Target, inositol-1-monophosphatase from Bacillales: MGFLQVALETAVETGKMIKERQGSSVIITEKSSPYDLVTEVDQEAEKMIRSRLTQAFPEHQILGEEGMYQGQVVSLENAEYVWLVDPIDGTNNFIKGLPGYTVSIGLAYRGELIIGVVYDPTTKELFWAEKNKGAYLHQKQLQVSTLSKLNESTVATGIPSDIHQHRAQVLRQLQKLGPLCLNVRVLGSAALHLVYVAAGRLDAFWEPGLNIWDTAAGTLIVQEAGGHVTSASGAPFDLATKGVVASNGYLHESLLGLLAE

Starting binder, a 120-residue nanobody: QGQLVESGGGLVQPGGSLRLSCADAGDTFSSILMAWYRQAPGKERELVARILFDEFAEYADFVKGRFTISRDNAKSTLYLQMNSLKPEDTAMYYCARVGENGLPDEYQYWGQGTRVTVSA

A model of the two together, with the target as the first chain:
Amino acid sequence: MGFLQVALETAVETGKMIKERQGSSVIITEKSSPYDLVTEVDQEAEKMIRSRLTQAFPEHQILGEEGMYQGQVVSLENAEYVWLVDPIDGTNNFIKGLPGYTVSIGLAYRGELIIGVVYDPTTKELFWAEKNKGAYLHQKQLQVSTLSKLNESTVATGIPSDIHQHRAQVLRQLQKLGPLCLNVRVLGSAALHLVYVAAGRLDAFWEPGLNIWDTAAGTLIVQEAGGHVTSASGAPFDLATKGVVASNGYLHESLLGLLAE
Amino acid sequence: QGQLVESGGGLVQPGGSLRLSCADAGDTFSSILMAWYRQAPGKERELVARILFDEFAEYADFVKGRFTISRDNAKSTLYLQMNSLKPEDTAMYYCARVGENGLPDEYQYWGQGTRVTVSA
Repeated sequence: MGFLQVALETAVETGKMIKERQGSSVIITEKSSPYDLVTEVDQEAEKMIRSRLTQAFPEHQILGEEGMYQGQVVSLENAEYVWLVDPIDGTNNFIKGLPGYTVSIGLAYRGELIIGVVYDPTTKELFWAEKNKGAYLHQKQLQVSTLSKLNESTVATGIPSDIHQHRAQVLRQLQKLGPLCLNVRVLGSAALHLVYVAAGRLDAFWEPGLNIWDTAAGTLIVQEAGGHVTSASGAPFDLATKGVVASNGYLHESLLGLLAE
Repeated sequence: QGQLVESGGGLVQPGGSLRLSCADAGDTFSSILMAWYRQAPGKERELVARILFDEFAEYADFVKGRFTISRDNAKSTLYLQMNSLKPEDTAMYYCARVGENGLPDEYQYWGQGTRVTVSA
């Protein structure tokens, strides 16, 4: 059974269902705060992904938001294969009828990312990578940009739902970085930002306070496109990393210095 | 592993249509990327079209909307619908798929081809 084939098919099938549900009446529920929302479509999408992955790979572990609510525990240190799933990255965009939400499916083998898939149902863009085999948009190989000057660069960040710690941090970082960049984007999906760095559409992305299911797939795709992903302190990315800095590599050291508090 | 067998070639007048088929006796789950190539006499093989699953198609520039690649996963069959055929389309047409490694542009399995002749 091909891991990549199942991940690609699952992401596209789930994304089609999500797109069909956008604009219909959905039940919106608060998760950790009024700024952190979920819908019944998020829950249905995660169930769909879990069903497909469990059917194909009954012995693999799956980590996603739905599993937490059901009380399941996944040990990243002990699992041989762990799927890292975000059924709708960018739920606020989905709720508002905006583009900029994605399906994100990553796979780790013994703690190392080996597969990443990000599907944008609105644009029908399918981003993917397998470790050591390059990153792709559909069949087209991706490369990060080559810009080396921050004042010529477009960078992205997110606005975290944690208003007192991570959102305040990003707003301070934006105040510092905004005048130094050509421009800034806030697209509303961490996975989308990452694959846009991989595609050279963005030159860098940072956001603190992310969960591994938000970042796993996109991280591998950036790395396989020749980019660089670290923690905010510059440590190599691993499955415990909570905040990421992703770039074309040329900008990375400058960004780490400017993001430091 | 399974063999790719092309069919549907033949002689056609300019402006005509043909539908090529490629049967894959192998496991279609291992064949996420498939393609049609062609080779005219004295020329190298060139990509005509390729498809990821049954959804994401890409075409060579010379196709210009005249051909449509598709696949039926239930029948393990790849298709090329060719419309508005020109004498320049005269070639041997080959079906190809990637190996189990799944690397793009590493087509490991090829059919023996089906001839398309567009007579002026």

The site combines a helical face of the target (Leu4, Gln5, Leu8, Glu9, Val12, Lys16), strand residues including Leu126, Trp128 and Tyr136, and loop residues including Asn132, Lys133, His138 and Gln139. Numbering runs sequentially along each chain and follows no antibody scheme. All structures here are computed rather than measured, so every effect on binding is a prediction. Each variant is compared with the baseline, the best design so far, which is initially the starting nanobody.

In CDR1, binder Ser30 hydrogen-bonds through its backbone to target Gln5. What does S30T do?

Result: Predicted binding is essentially unchanged, and the baseline stays. Thr30 only grazes Gln5, without the hydrogen bond, which suggests that this bond contributes little.

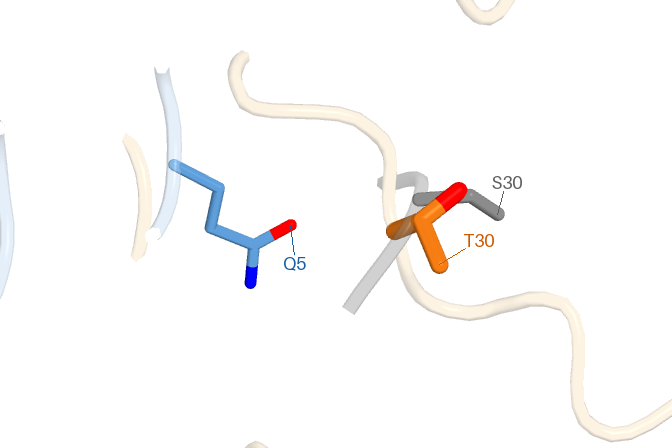
S30T beside target Gln5, with the old side chain gray, the new one orange and the target blue. Only one of the repeated predictions is pictured each time, with dashes for its possible hydrogen bonds; the discussion ignores those that don't recur across predictions.

In CDR2, binder Phe56 rests against target Val12, Leu126 and His138, and its backbone hydrogen-bonds to Gln139. How does F56N fare?

Result: The variant ranks lower and is set aside. It has no reliably modelled placement on the target, so its contacts are unknown. A small polar amide is probably a poor substitute for a ring on this largely nonpolar patch.

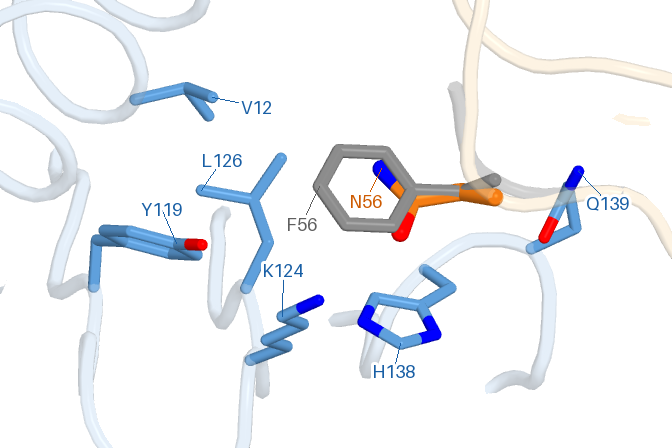
F56N laid onto the baseline's pose, with target Val12, Leu126, His138 and Gln139.

Binder Phe53 lies against Leu8 and Glu9 on the target's helix. What follows from F53L?

Result: Predicted binding is much stronger, and the variant becomes the baseline. Leu53 touches the same residues, while binder Ile32 gains a contact with target Leu8. A smaller hydrophobic side chain may let the neighbouring loops settle more comfortably against the helix.

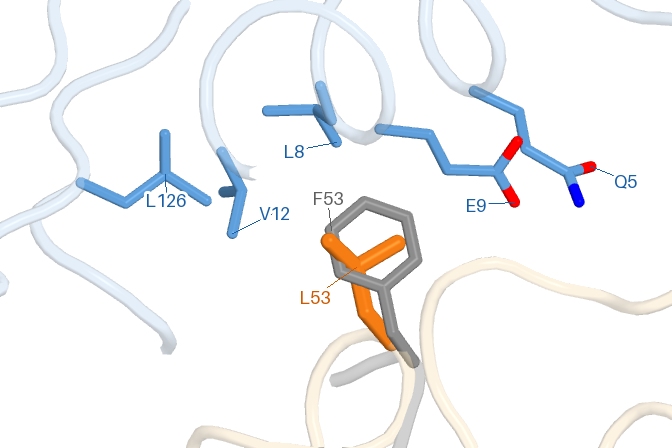
F53L with target Gln5, Leu8, Glu9 and Val12.

In CDR3, binder Leu103 contacts target Lys133. How does L103R compare?

Result: The modelled interface improves, and Arg103 joins Leu53 in the baseline. Arginine keeps the Lys133 contact and adds a hydrogen bond to the backbone of target Asn132. Its long stem can pack much as leucine does, and the bond at its tip plausibly outweighs the cost of bringing two positive residues together.

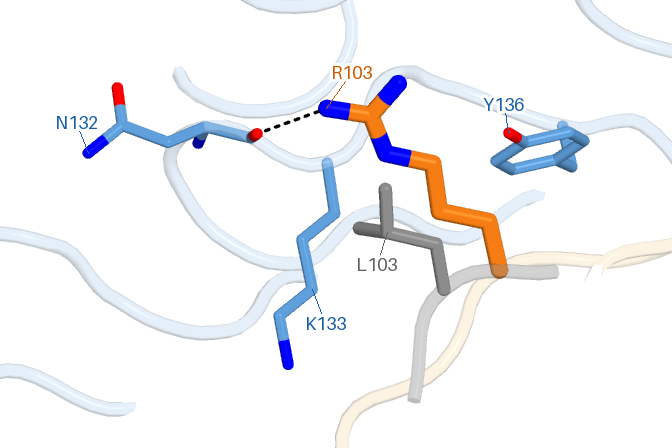
L103R with target Asn132, Lys133 and Tyr136.

Binder Ile32, in CDR1, sits mainly against target Leu4 and Gln5. What is the effect of I32F?

Result: The variant ranks about level with the baseline, so Ile32 stays. Phe32 touches target Leu4, Gln5, Leu8 and Trp128. This wider reach brings no evident advantage, and the contacts do not reveal why.

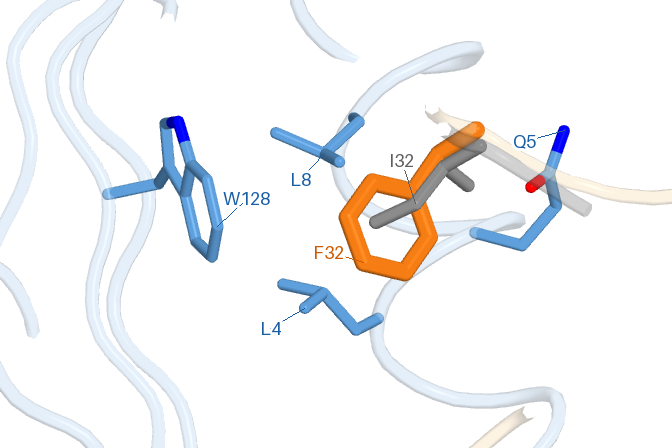
I32F with target Leu4, Gln5, Leu8 and Trp128.

Binder Phe56 now contacts target Tyr119 along with Val12, Leu126 and His138, and retains its backbone bond to Gln139. What happens with F56L?

Result: The substitution is predicted to impair binding severely, and Phe56 is retained. No trustworthy bound arrangement emerges. Since both leucine and asparagine fall short, hydrophobicity alone seems insufficient, and the patch may need the broad, flat surface of a ring.

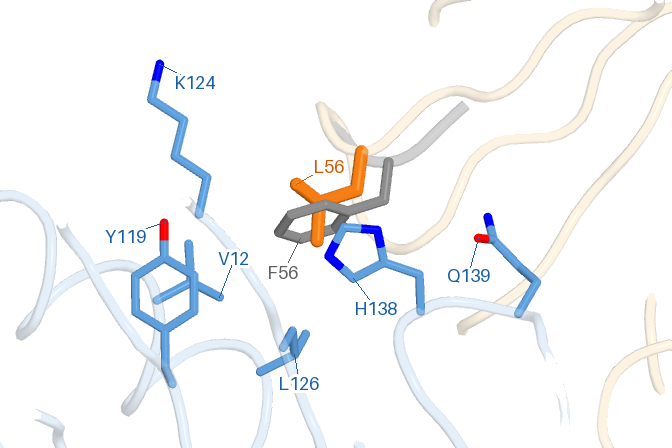
F56L with target Val12, Tyr119, Leu126, His138 and Gln139.

Binder Glu58, in CDR2, makes only glancing contact with target Gln139. Where does E58T rank?

Result: It ranks lower and is not kept, even though Thr58 forms a hydrogen bond to Gln139. The contacts do not explain the loss. One possibility is that glutamate's negative charge attracts nearby target Lys140 without touching it.

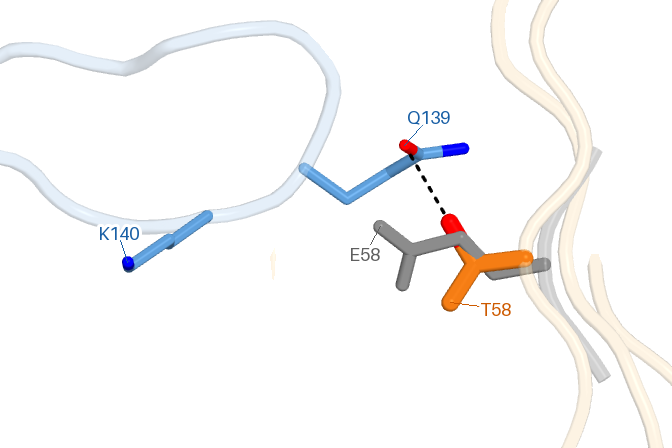
E58T with target Gln139 and Lys140.

Binder Arg103 hydrogen-bonds to the backbone of target Asn132 and leans on Lys133. What does R103Y change?

Result: The modelled interface deteriorates, so Arg103 remains. Tyr103 still meets Lys133, but the Asn132 bond disappears, as does a backbone hydrogen bond from binder Asn101 to target Lys133. The rigid ring probably cannot reproduce arginine's flexible reach and may shift this part of CDR3.

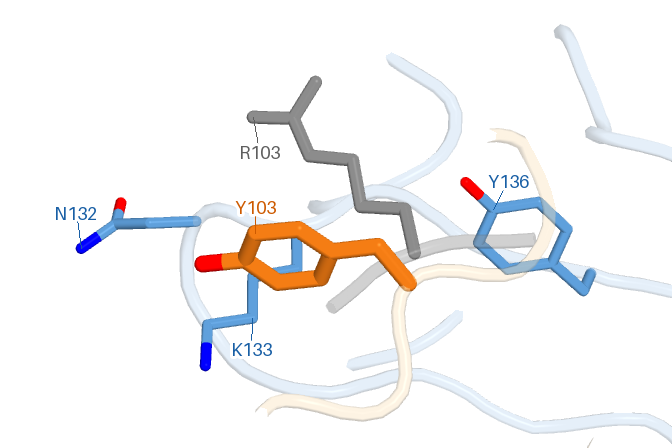
R103Y with target Asn132, Lys133 and Tyr136.

Binder Leu53 touches target Leu8 and Glu9. How does L53G affect the design?

Result: Predicted binding is weaker, and Leu53 stays. Gly53 makes no consistent contact with the target. Taken with the phenylalanine comparison, this suggests a preference for intermediate size, with enough side chain to cover Leu8 but less bulk than a ring.

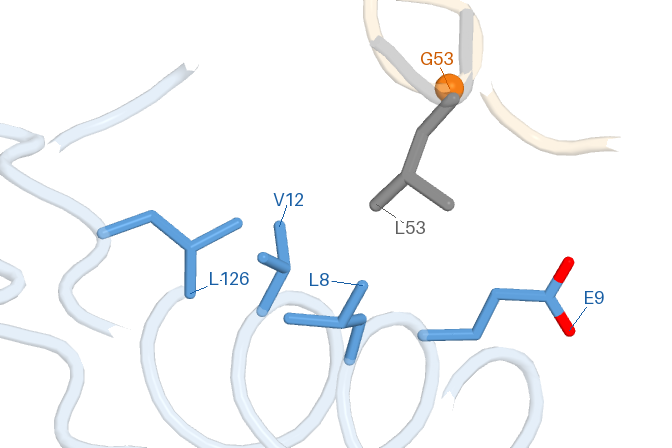
L53G with target Leu8, Glu9, Val12 and Leu126.

Binder Glu58 still just brushes target Gln139. What comes of E58A?

Result: This substitution is predicted to impair binding and is dropped. Ala58 has the same faint contact with Gln139, so direct contacts again offer no explanation. Alanine and threonine both remove the negative charge, which fits an electrostatic role for Glu58 without proving one.

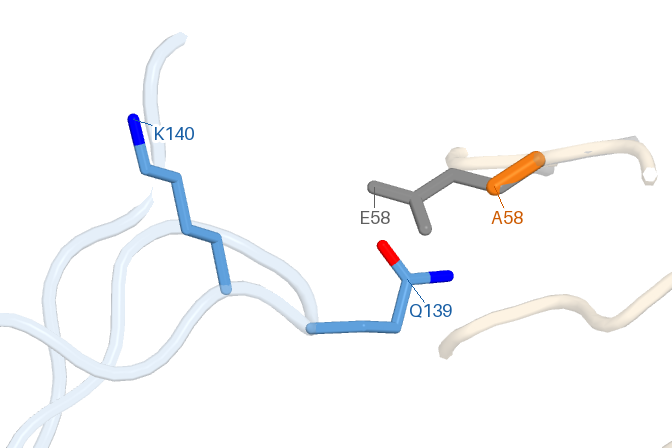
E58A with target Gln139 and Lys140.

Binder Leu52, in CDR2, nestles against target His138 and Gln139. How does L52I fare?

Result: The variant ranks far lower, leaving the baseline as it is. Ile52 touches the same residues, so the contact partners cannot account for the drop. Isoleucine branches closer to the backbone than leucine, which may disturb a close fit or the shape of the loop carrying Leu53 and Phe56.

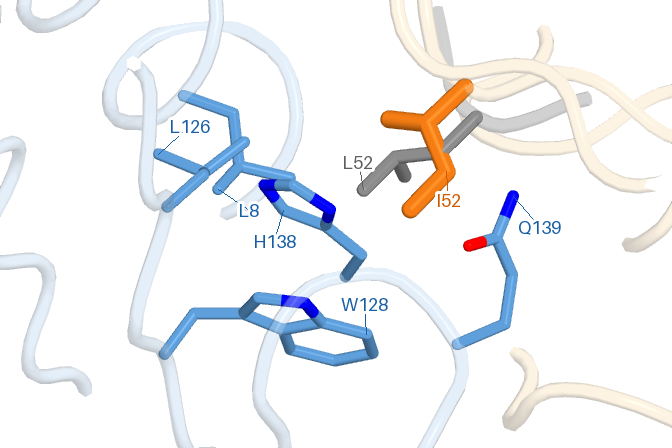
L52I with target Leu126, Trp128, His138 and Gln139.

Binder Gly99, in CDR3, has no persistent contact with the target. What does G99D do?

Result: The modelled interface deteriorates, and Gly99 is kept. Asp99 makes no lasting contact either, but binder Arg103 loses its packing against target Lys133, while binder Leu52 gains contact with target Trp128. The effect is probably indirect, with the added side chain or its charge altering how CDR3 sits.

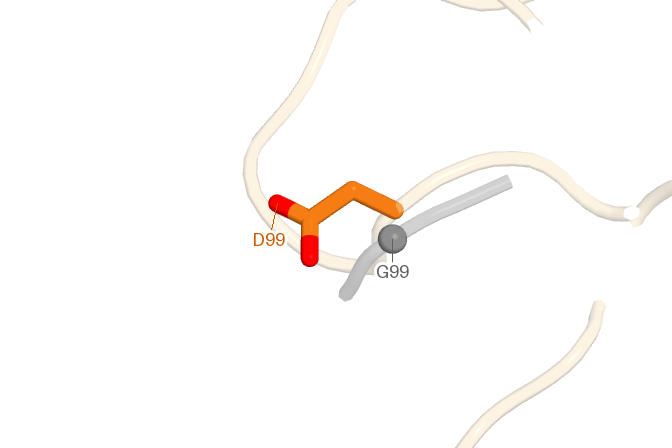
G99D, with no target residue close enough to be drawn.

Binder Asn101 hydrogen-bonds through its backbone to target Lys133. What is the effect of N101G?

Result: The substitution is predicted to improve binding, and Gly101 enters the baseline. The hydrogen bond survives, as it needs no side chain on the binder. No new contact explains the gain, but glycine may adopt the required backbone angles with less strain.

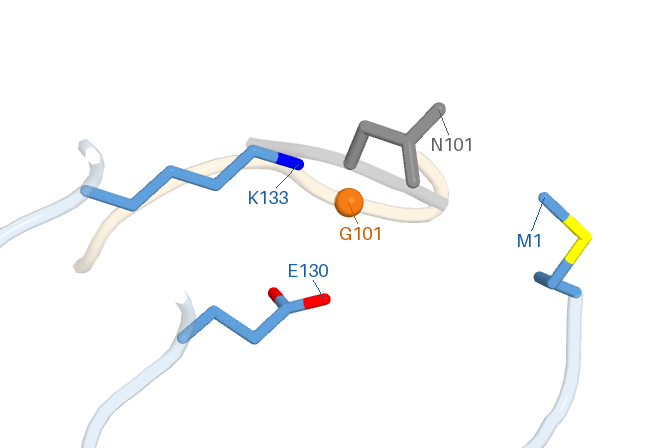
N101G with target Met1, Glu130 and Lys133.

In this baseline, binder Phe56 still covers target Val12, Tyr119, Leu126 and His138, with its backbone bonded to Gln139. How does F56L fare alongside Gly101?

Result: Predicted binding is again much weaker, and Phe56 stays. The variant's position on the target is too uncertain to assign contacts. The change in CDR3 apparently cannot compensate for losing the ring in CDR2.

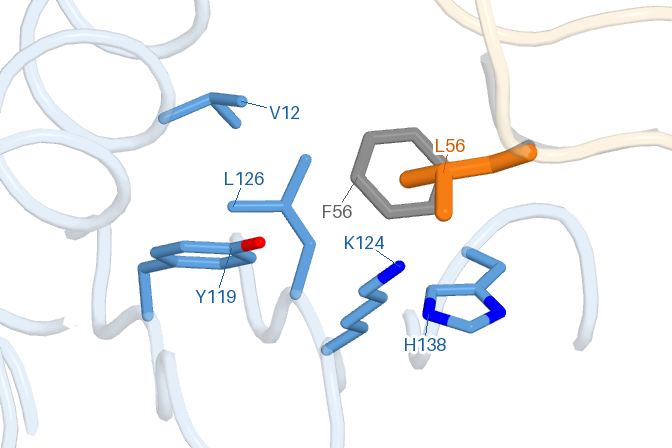
F56L with target Val12, Tyr119, Lys124, Leu126 and His138.

The best design of the series carries F53L+L103R+N101G. It ranks far higher than the starting nanobody, and its interface is modelled with confidence.

Final sequence: QGQLVESGGGLVQPGGSLRLSCADAGDTFSSILMAWYRQAPGKERELVARILLDEFAEYADFVKGRFTISRDNAKSTLYLQMNSLKPEDTAMYYCARVGEGGRPDEYQYWGQGTRVTVSA

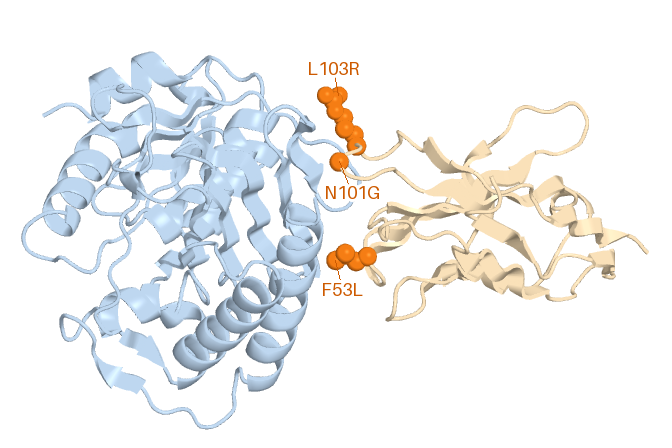
The whole final complex, with the target pale blue, the binder pale orange and the side chains that differ from the start as orange spheres.

The predictions favor a binder whose CDR2 bridges the target's helix and the His138–Gln139 loop with closely matched nonpolar side chains. That means an aromatic Phe56 over target Val12, Tyr119, Leu126 and His138, a medium-sized Leu53 on target Leu8, and Leu52 against target His138 and Gln139. Glutamate is preferred at binder position 58, possibly for its charge.

In CDR3, they favor Arg103, which reaches the backbone of target Asn132, and glycine at positions 99 and 101, probably for its backbone freedom. The final model also has a salt bridge from binder Glu55 to target Lys16, binder Arg50 bonded to the backbone of target Gln139, and binder Pro104 against target Trp128 and Tyr136, although no variant tests these. CDR1 positions 30 and 32 tolerate the substitutions tried.

The changes to avoid most, for their predicted cost to binding, are losing the ring at binder position 56 and placing isoleucine at 52. Glycine at 53, threonine or alanine at 58, aspartate at 99 and tyrosine at 103 are also disfavored. At this site, side-chain shape appears to be a better guide than added contacts alone.